Engineer: The target is a DUF5133 domain-containing protein from Streptomyces: MLLPDANTVDRLLRHYRTQERSVLARPCDLSVRRRFEDTAYTLCVLMGERTAHEAVRAAERYVAQGPPAPTEALGGLAGS

The starting binder is an antibody Fv: VH: QVQLVQSGAEVKKPGASVKVSCKAFGYTFTDYLIHWVRQAPGQGLEWVGWIWPEFGYTNYAQKFQGRVTMTRDTSISTAYMELSRLRSDDTAVYYCARLDLKGRRLDIWGQGTMVTVSS VL: DIQMTQSPSSVSASVGDRVTIACRASESIKSRLNWYQQRPGKAPQLLIYAASTLQSGVPSRFSGSGSGTDFTLTINSLQPEDFATYYCQQSYTYLLTFGGGTKLEIK

Modelled complex:
């Protein structure tokens, strides 16, 4: 069972936040919004969360504190 | 030609384990998730889990937690699913399928591997 | 888990008929709904993704519609090769769930 390394999580989280700003700057550009939605989904897959909001919070905790304890943290990621 | 080719049919007794392979051809193996989906005779499709081949990260349906292990060998573009402590209701065709994270679709499926569990 | 309910479970129809298959999600999945066709003895094949986008190579007689919780697959002018089982699948979350399937049989 492998857990994501913190650098991979951090890089994807930064990418997500950059694209979030791009959507706010160009709200009517469908290609910008689609790229943001694709990144959000990838973050959900990586963090094992159902929503981008939950995935972002999980990613923030992961970068700050490292992998959570096995019993509590075994949501989507624990399936590894 | 893009395809997924699975290992052959297996017959197992209850309590045994089975390991099914899924070899990718014609595309960059590490660019797509590999999902495993099973289908009992006459029944619908049931998701088992996925593996992210680039990193080896996995996620399993709760029903299979503790019994399924998904692995891969990127040097031969092959994913594996091992199911342990088999019982008769594990009798099914097991499919691998790739998922494009951007399109969120299972666009290429393996041919399926029949696993029969009988006493 | 997001439950996917298909109806009807089976339908009999003739070549040339128009058939509609329904899929309902237990909560909103926005437009993240895929449709698959499975011919007897074969692996499923992708027909439609994102509720309404046809996969490359799929005939235009297939169409999908809906958003939120209610989705429809429509097959116009059925052909002999369309007699198969059809599954919906939500792609809103990484925990994939499938509908129970709809078997389309020749009348």
């Amino acid at each position: 069972m492998l857990l994501p390394d913190a650098n991979t999580v951090d890089r994807l989280l930064r990418h997500y936040r950059t694209q979030e700003r791009s959507v706010l700057a160009r709200p009517c550009d469908l290609s910008v919004r689609r790229r943001f939605e694709d990144t959000a989904y990838t973050l959900c897959v990586l963090m094992g969360e159902r929503t981008a909001h939950e995935a972002v919070r999980a990613a923030e905790r992961y970068v700050a504190q490292g992998p959570p304890a096995p019993t509590e943290a075994l949501g989507g990621l624990a399936g590894s | 030609q893009v395809q997924l080719v699975q290992s052959g049919a297996e017959v197992k007794k209850p309590g045994a384990s089975v390991k099914v392979s899924c070899k990718a051809f014609g595309y960059t193996f590490t660019d797509y998730l590999i999902h495993w989906v099973r289908q009992a005779p006459g029944q619908g499709l049931e998701w088992v889990g996925w593996i992210w081949p680039e990193f080896g990260y996995t996620n399993y349906a709760q029903k299979f937690q503790g019994r399924v292990t998904m692995t891969r060998d990127t040097s031969i573009s092959t994913a594996y699913m091992e199911l342990s402590r088999l019982r008769s209701d594990d009798t099914a065709v097991y499919y691998c399928a790739r998922l494009d994270l951007k399109g969120r679709r299972l666009d290429i499926w393996g041919q399926g591997t029949m696993v029969t569990v009988s006493s | 888990d997001i439950q996917m309910t298909q109806s009807p479970s089976s339908v009999s129809a003739s070549v040339g008929d128009r058939v509609t298959i329904a899929c309902r999600a237990s909560e909103s999945i926005k437009s993240r709904l895929n449709w698959y066709q499975q011919r007897p003895g074969k692996a499923p094949q992708l027909l439609i993704y994102a509720a309404s986008t046809l996969q490359s190579g799929v005939p235009s007689r297939f169409s999908g519609s809906g958003s939120g919780t209610d989705f429809t697959l429509t097959i116009n002018s059925l052909q002999p090769e369309d007699f198969a089982t059809y599954y919906c699948q939500q792609s809103y979350t990484y925990l994939l769930t499938f509908g129970g399937g709809t078997k389309l049989e020749i009348k």

Where do they meet?

Analyst: Mainly along the target helix bearing Glu37, Asp38, Tyr41 and Val45. HC and LC mark the binder's heavy and light chains, numbered sequentially, and residues without a chain label are the target's. HC Trp50, HC Trp52, HC Leu101 and LC Tyr94 surround Val45, while HC Tyr57 lies against the target's N-terminal segment. The structures, and every verdict on whether binding rises, falls or holds, are computed rather than measured.

Engineer: What does HC Tyr57→Met + HC Arg104→Phe do?

Analyst: It ranks worse than the start. HC Tyr57 originally touches Leu2, Leu3, Pro4 and Leu46 and hydrogen-bonds to the Asp5 backbone, while HC Arg104 rests on Tyr41. Methionine lacks tyrosine's ring and hydroxyl, but the variant cannot be placed reliably, and neither change can be blamed alone.

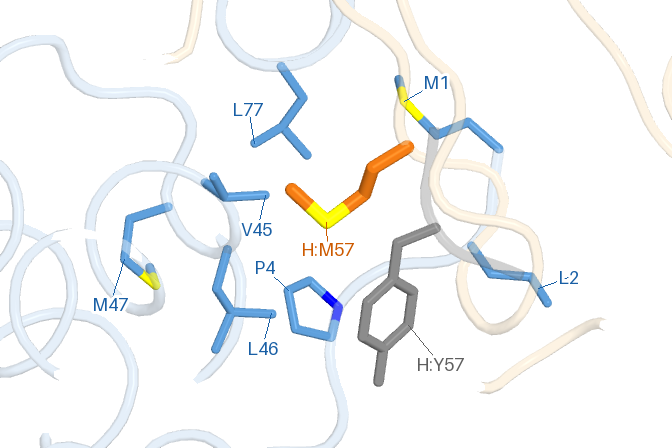
HC Tyr57→Met near Leu2, Pro4 and Leu46, with the old side chain gray, the new one orange and target residues blue. The close-ups each come from a single predicted structure, whose polar contacts are dashed; the discussion ignores those that don't recur across predictions.

Engineer: And HC Arg104→Tyr by itself?

Analyst: Predicted affinity decreases. An aromatic ring could in principle stack on Tyr41 where the arginine sits, but no dependable structure emerges to show what it does.

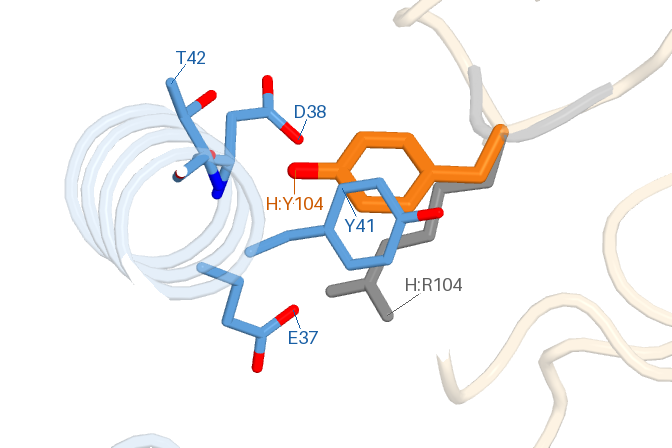
HC Arg104→Tyr, laid onto the parent's pose near Asp38 and Tyr41.

Engineer: What about HC Lys102→Asn + HC Arg104→Gln?

Analyst: The pair is predicted to be harmful. The original residues contact Asp38 and Tyr41, respectively. Neutral amides remove positive charge near an acidic patch, though their placement is too uncertain to establish that as the cause.

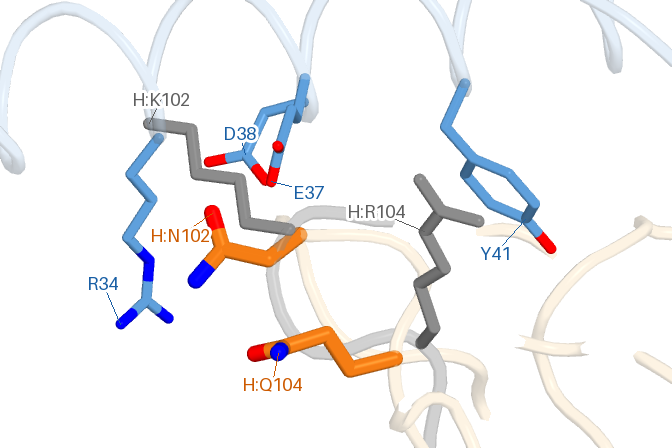
HC Lys102→Asn + HC Arg104→Gln, superimposed on the parent's pose beside Glu37, Asp38 and Tyr41.

Engineer: How does HC Trp52→Lys + LC Arg32→Tyr fare?

Analyst: It is predicted to destabilize the complex. HC Trp52 covers Thr42, Val45 and Leu46, and LC Arg32 forms a salt bridge with Glu37. The new contacts are unresolved. Putting a charge on that largely nonpolar patch, or removing the one opposite Glu37, could account for the loss.

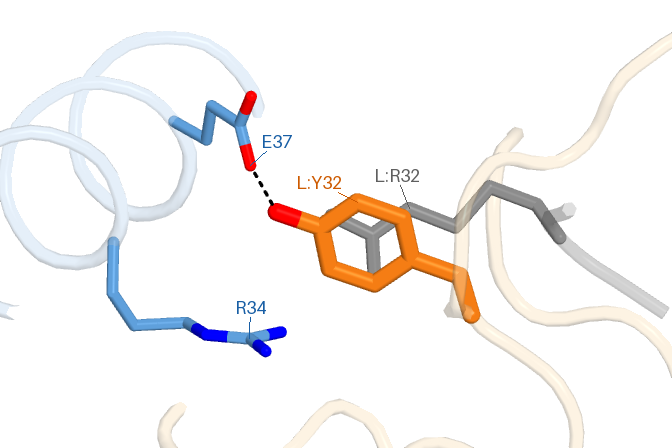
LC Arg32→Tyr with Arg34 and Glu37.

Engineer: What happens with HC Arg104→Pro?

Analyst: Predicted affinity increases greatly, and this design becomes the parent sequence. Proline keeps the contact with Tyr41. Next door, the HC Gly103 backbone gains a hydrogen bond to Asp38, while LC Arg32 settles against Glu37 and HC Tyr57 reaches Met1. Proline restricts backbone rotation, so it plausibly holds CDR-H3 in a shape that fits the helix, which arginine, tyrosine, phenylalanine and glutamine would not enforce.

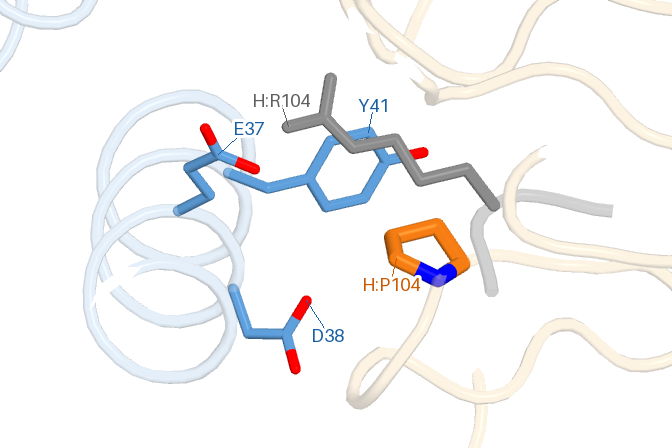
HC Arg104→Pro beside Glu37, Asp38 and Tyr41.

Engineer: On that parent, what comes of LC Tyr94→Asn + LC Leu95→Val?

Analyst: The design ranks worse. LC Tyr94 spans Tyr41, Cys44, Val45 and Glu49 and hydrogen-bonds to the Gly48 backbone. Asparagine bonds to the Glu49 backbone but lies only against Tyr41. LC Val95 retains leucine's contact with Arg50, and HC Tyr57 loses Met1. Reduced coverage of the helix may be the cost, though the changes are not separated.

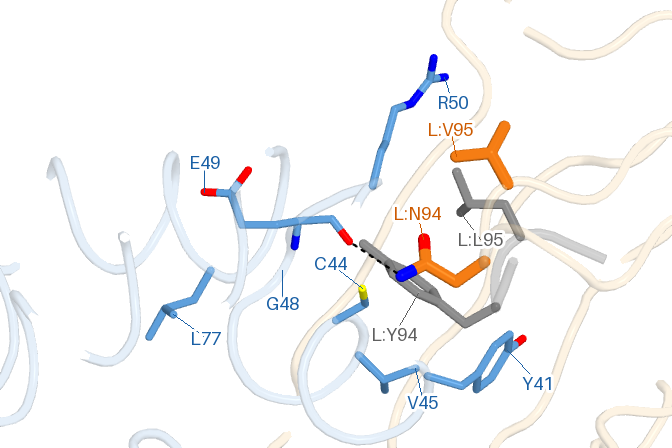
LC Tyr94→Asn + LC Leu95→Val among Tyr41, Cys44, Val45, Glu49 and Arg50.

Engineer: And HC Leu101→Ala?

Analyst: That is predicted to be severely damaging. Leucine presses against Tyr41, and alanine's methyl group is probably too short to replace that hydrophobic contact. The variant has no well-defined binding arrangement.

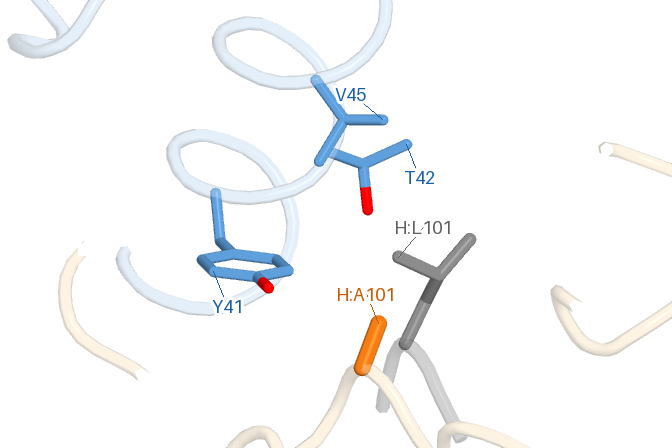
HC Leu101→Ala with Tyr41, Thr42 and Val45.

Engineer: What does LC Ser91→Ala + LC Tyr94→His give?

Analyst: It is predicted to stabilize the complex, and both changes join the parent sequence. LC position 91 only grazes Tyr41 either way. Histidine stays against Cys44 and Val45, touches Gly48, and hydrogen-bonds to the Cys44 and Glu49 backbones in place of Gly48's. A compact polar ring may suit the end of this helix, although its effect is not isolated. Elsewhere, HC Phe55 gains Thr8, HC Tyr57 loses Met1, and LC Arg32 gives up its Glu37 salt bridge.

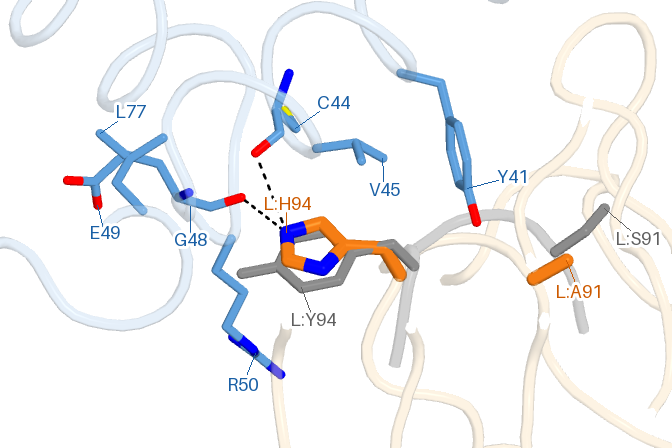
LC Ser91→Ala + LC Tyr94→His near Tyr41, Cys44, Val45, Gly48 and Glu49.

Engineer: How about HC Asn59→Met + LC Arg32→Val?

Analyst: Predicted affinity decreases sharply. In the parent, LC Arg32 lies against Glu37, bonds to its backbone and forms a salt bridge with Asp38. Valine makes no lasting contact, and the binder sits differently, with HC position 59 moving from the edge of Gly76 onto Arg34. Losing a long cationic anchor is a likely cause, but methionine may contribute.

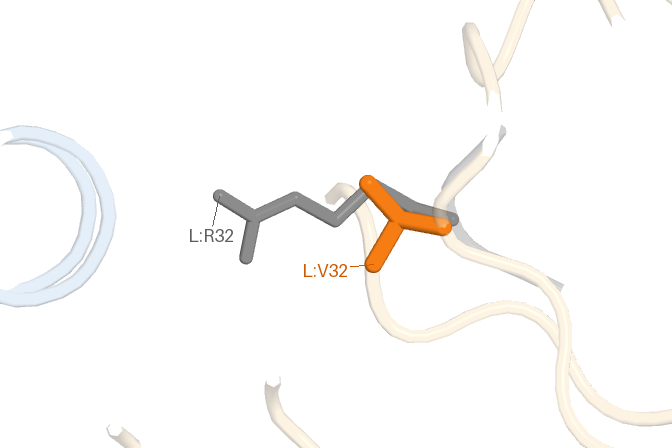
LC Arg32→Val, with the old binder laid onto the new pose and no target residue close enough to draw.

Engineer: What is the effect of HC Phe55→Ser?

Analyst: It is predicted to be harmful. The ring rests on Thr8, whereas serine merely brushes Leu2, and LC His94 also loses Gly48. The small polar side chain probably leaves this edge of the site less covered.

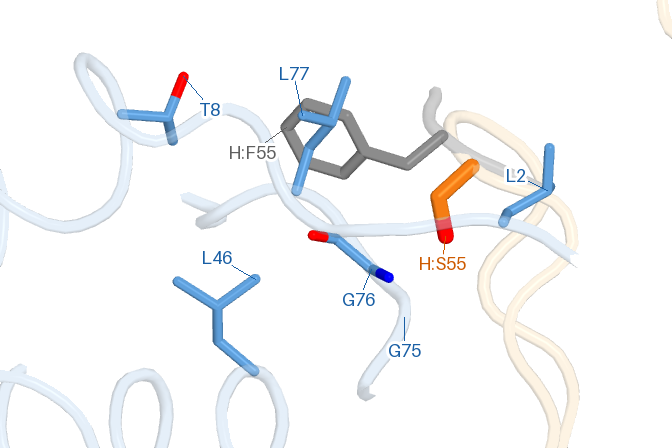
HC Phe55→Ser near Leu2, Thr8 and Leu46.

Engineer: And HC Gly103→Asn?

Analyst: This ranks worse. Glycine's backbone hydrogen bond to Asp38 gives way to faint contacts with Arg34 and Asp38, and LC His94 slips off Gly48. Glycine may permit a loop geometry that a side chain disturbs.

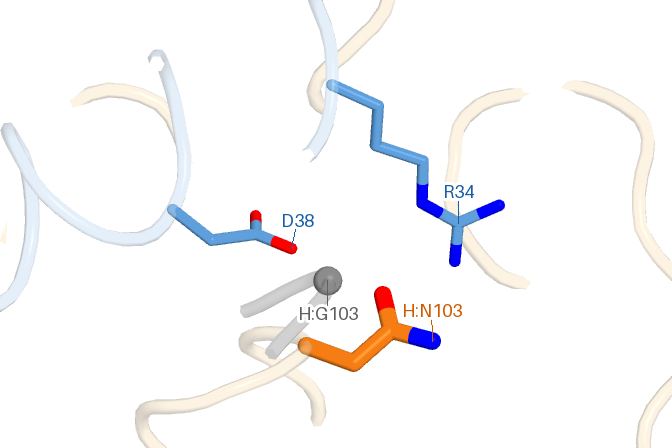
HC Gly103→Asn with Arg34 and Asp38.

Engineer: Where does HC Thr58→Ala + HC Lys102→Leu land?

Analyst: It is predicted to destabilize the complex. HC position 58 has no persistent target contact before or after, HC position 102 only skims Asp38, and HC Tyr57 even regains Met1. The contacts don't explain the result, though lysine may offer longer-range attraction to the acidic patch.

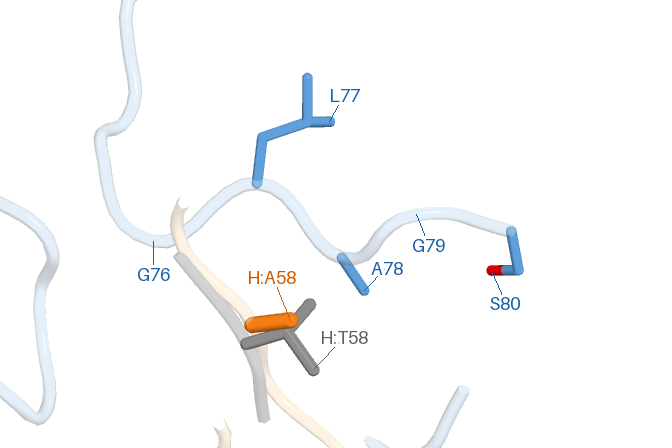
HC Thr58→Ala near the target's Gly76 to Ser80.

Engineer: What about HC Pro104→Tyr + LC Glu27→Asn?

Analyst: The design ranks far worse. It removes both the proline against Tyr41 and the charge that lets LC Glu27 pair with Arg50, and no trustworthy structure results. That fits a loop-shaping role for proline, but either change could contribute.

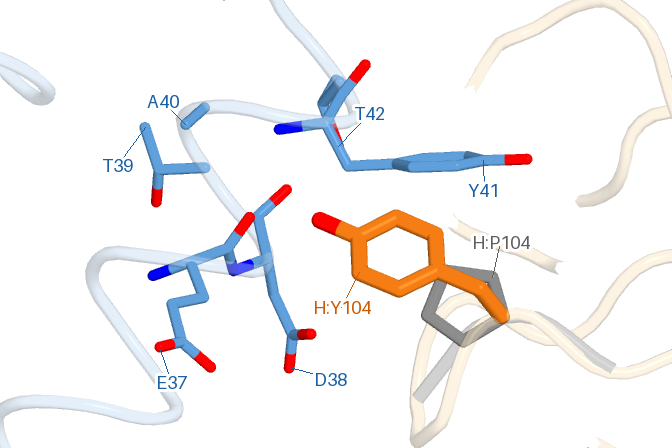
HC Pro104→Tyr, overlaid on the parent's pose beside Glu37, Asp38 and Tyr41.

Engineer: How does HC Leu99→Ile + HC Lys102→Thr compare?

Analyst: Predicted affinity decreases. The two positions remain at the fringes of Tyr41 and Asp38, respectively, while HC Phe55 loses Thr8. The local contacts explain little. Lysine's charge may matter, but it is again replaced alongside another residue.

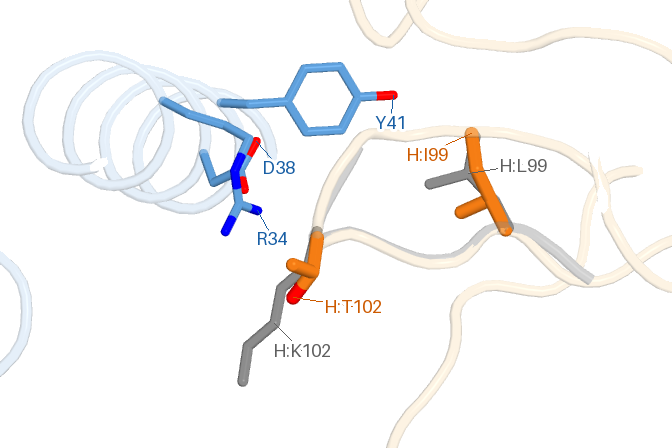
HC Leu99→Ile + HC Lys102→Thr with Arg34, Asp38 and Tyr41.

Engineer: And HC Phe55→Ser + LC Thr93→Gln?

Analyst: The pair is predicted to be tolerated, ranking about level, so the parent sequence stays. Serine loses Thr8, and glutamine trades threonine's contact with Arg50 for glancing ones with Tyr41 and Arg50. LC His94 loses Gly48, but HC Leu99 closes on Tyr41 and LC Asp1 gains a salt bridge to Arg50. Since serine alone ranks worse, glutamine appears to compensate, perhaps indirectly.

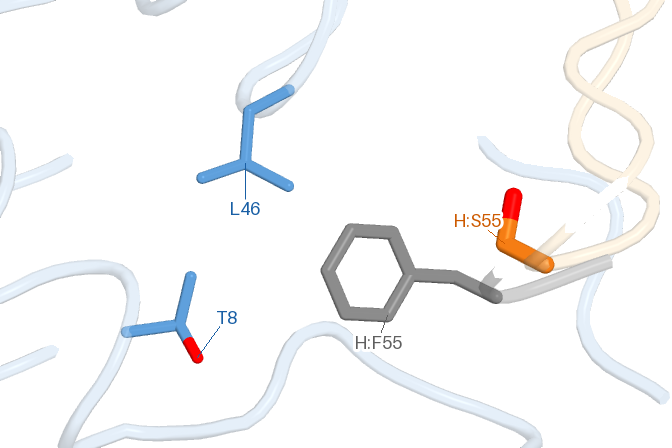
HC Phe55→Ser beside Thr8 and Leu46.

Engineer: What does HC Tyr57→Lys + LC Thr93→Asp do?

Analyst: It is predicted to be advantageous and becomes the parent sequence. Aspartate keeps threonine's contact with Arg50 and adds a salt bridge, and LC Asp1 forms one there too. Lysine retains Leu46 but gives up tyrosine's contacts with Leu2, Leu3 and Pro4, including a bond to the Leu3 backbone. HC Phe55 loses Thr8, and LC His94 loses Gly48. Charge pairing at Arg50 may outweigh those losses, although neither change appears alone.

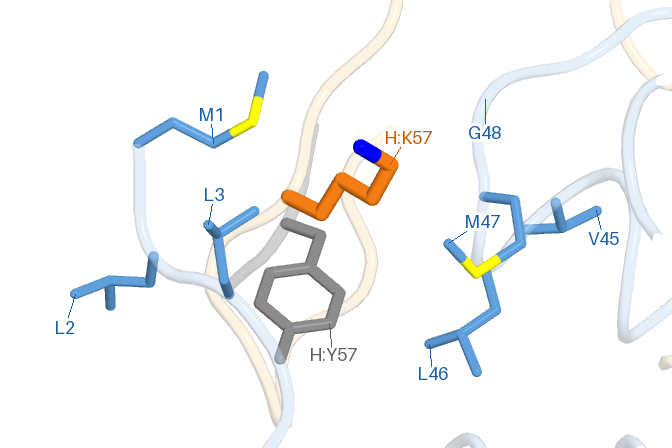
HC Tyr57→Lys near Leu2, Leu3 and Leu46.

Engineer: What follows from HC Gly56→Ala + HC Leu99→Tyr?

Analyst: It is predicted to be very harmful. Yet tyrosine meets and hydrogen-bonds to Tyr41, which leucine hardly reaches, and HC Leu101 gains Val45. Alanine brushes Met1 and Leu2 where glycine has no stable contact, and the LC Asp1 bridge to Arg50 disappears. These contacts don't explain so large a drop. Strain or crowding within the binder is possible.

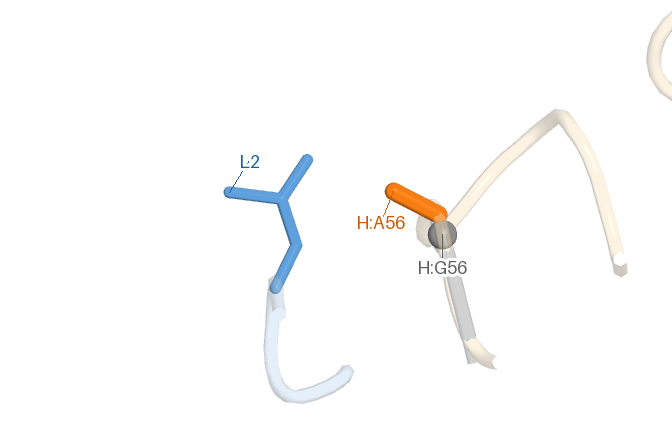
HC Gly56→Ala next to Leu2.

Engineer: And HC Leu33→Tyr + LC Arg32→Lys?

Analyst: It is predicted to destabilize the complex strongly. HC Leu33 sits on Val45, while LC Arg32 touches Glu37 and pairs with Asp38. Tyrosine may be too bulky, and lysine keeps the charge without arginine's broad hydrogen-bonding group. With the variant's placement uncertain, both remain inferences.

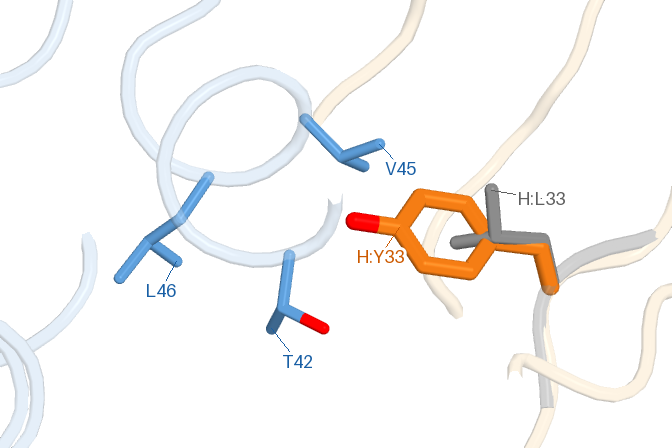
HC Leu33→Tyr, laid onto the parent's pose near Thr42, Val45 and Leu46.

Engineer: Which design ranks highest overall?

Analyst: The one carrying HC Tyr57→Lys + HC Arg104→Pro + LC Ser91→Ala + LC Thr93→Asp + LC Tyr94→His. It ranks far better than the start, and its interface is predicted with confidence. Its sequence is: VH: QVQLVQSGAEVKKPGASVKVSCKAFGYTFTDYLIHWVRQAPGQGLEWVGWIWPEFGKTNYAQKFQGRVTMTRDTSISTAYMELSRLRSDDTAVYYCARLDLKGPRLDIWGQGTMVTVSS VL: DIQMTQSPSSVSASVGDRVTIACRASESIKSRLNWYQQRPGKAPQLLIYAASTLQSGVPSRFSGSGSGTDFTLTINSLQPEDFATYYCQQAYDHLLTFGGGTKLEIK

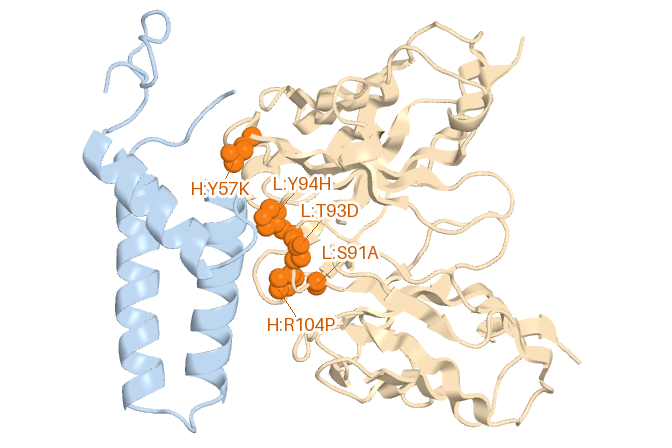
The whole final complex, with the target pale blue, the binder pale orange and side chains that differ from the start as orange spheres.

Engineer: So what does this target want from a binder?

Analyst: The predictions favor hydrophobic cover for its helix: HC Leu101 and HC Pro104 on Tyr41, and HC Leu33, HC Trp50 and HC Trp52 around Val45, with HC Phe55 and HC Lys57 against Leu46. The clearest single-change evidence is in CDR-H3, for leucine at 101, proline at 104 and glycine at 103, whose backbone bonds to Asp38.

Around that core they favor complementary polar groups, on evidence from paired changes. LC Arg32 faces Glu37 and Asp38, LC Asp93 and LC Asp1 face Arg50, and LC His94 covers the helix while bonding to the Glu49 backbone.

They disfavor shrinking HC Leu101, placing an aromatic ring at HC position 104, and the combinations that replace LC Arg32 or HC Lys102, put a charge at HC position 52, or bring tyrosine into HC position 33 or 99.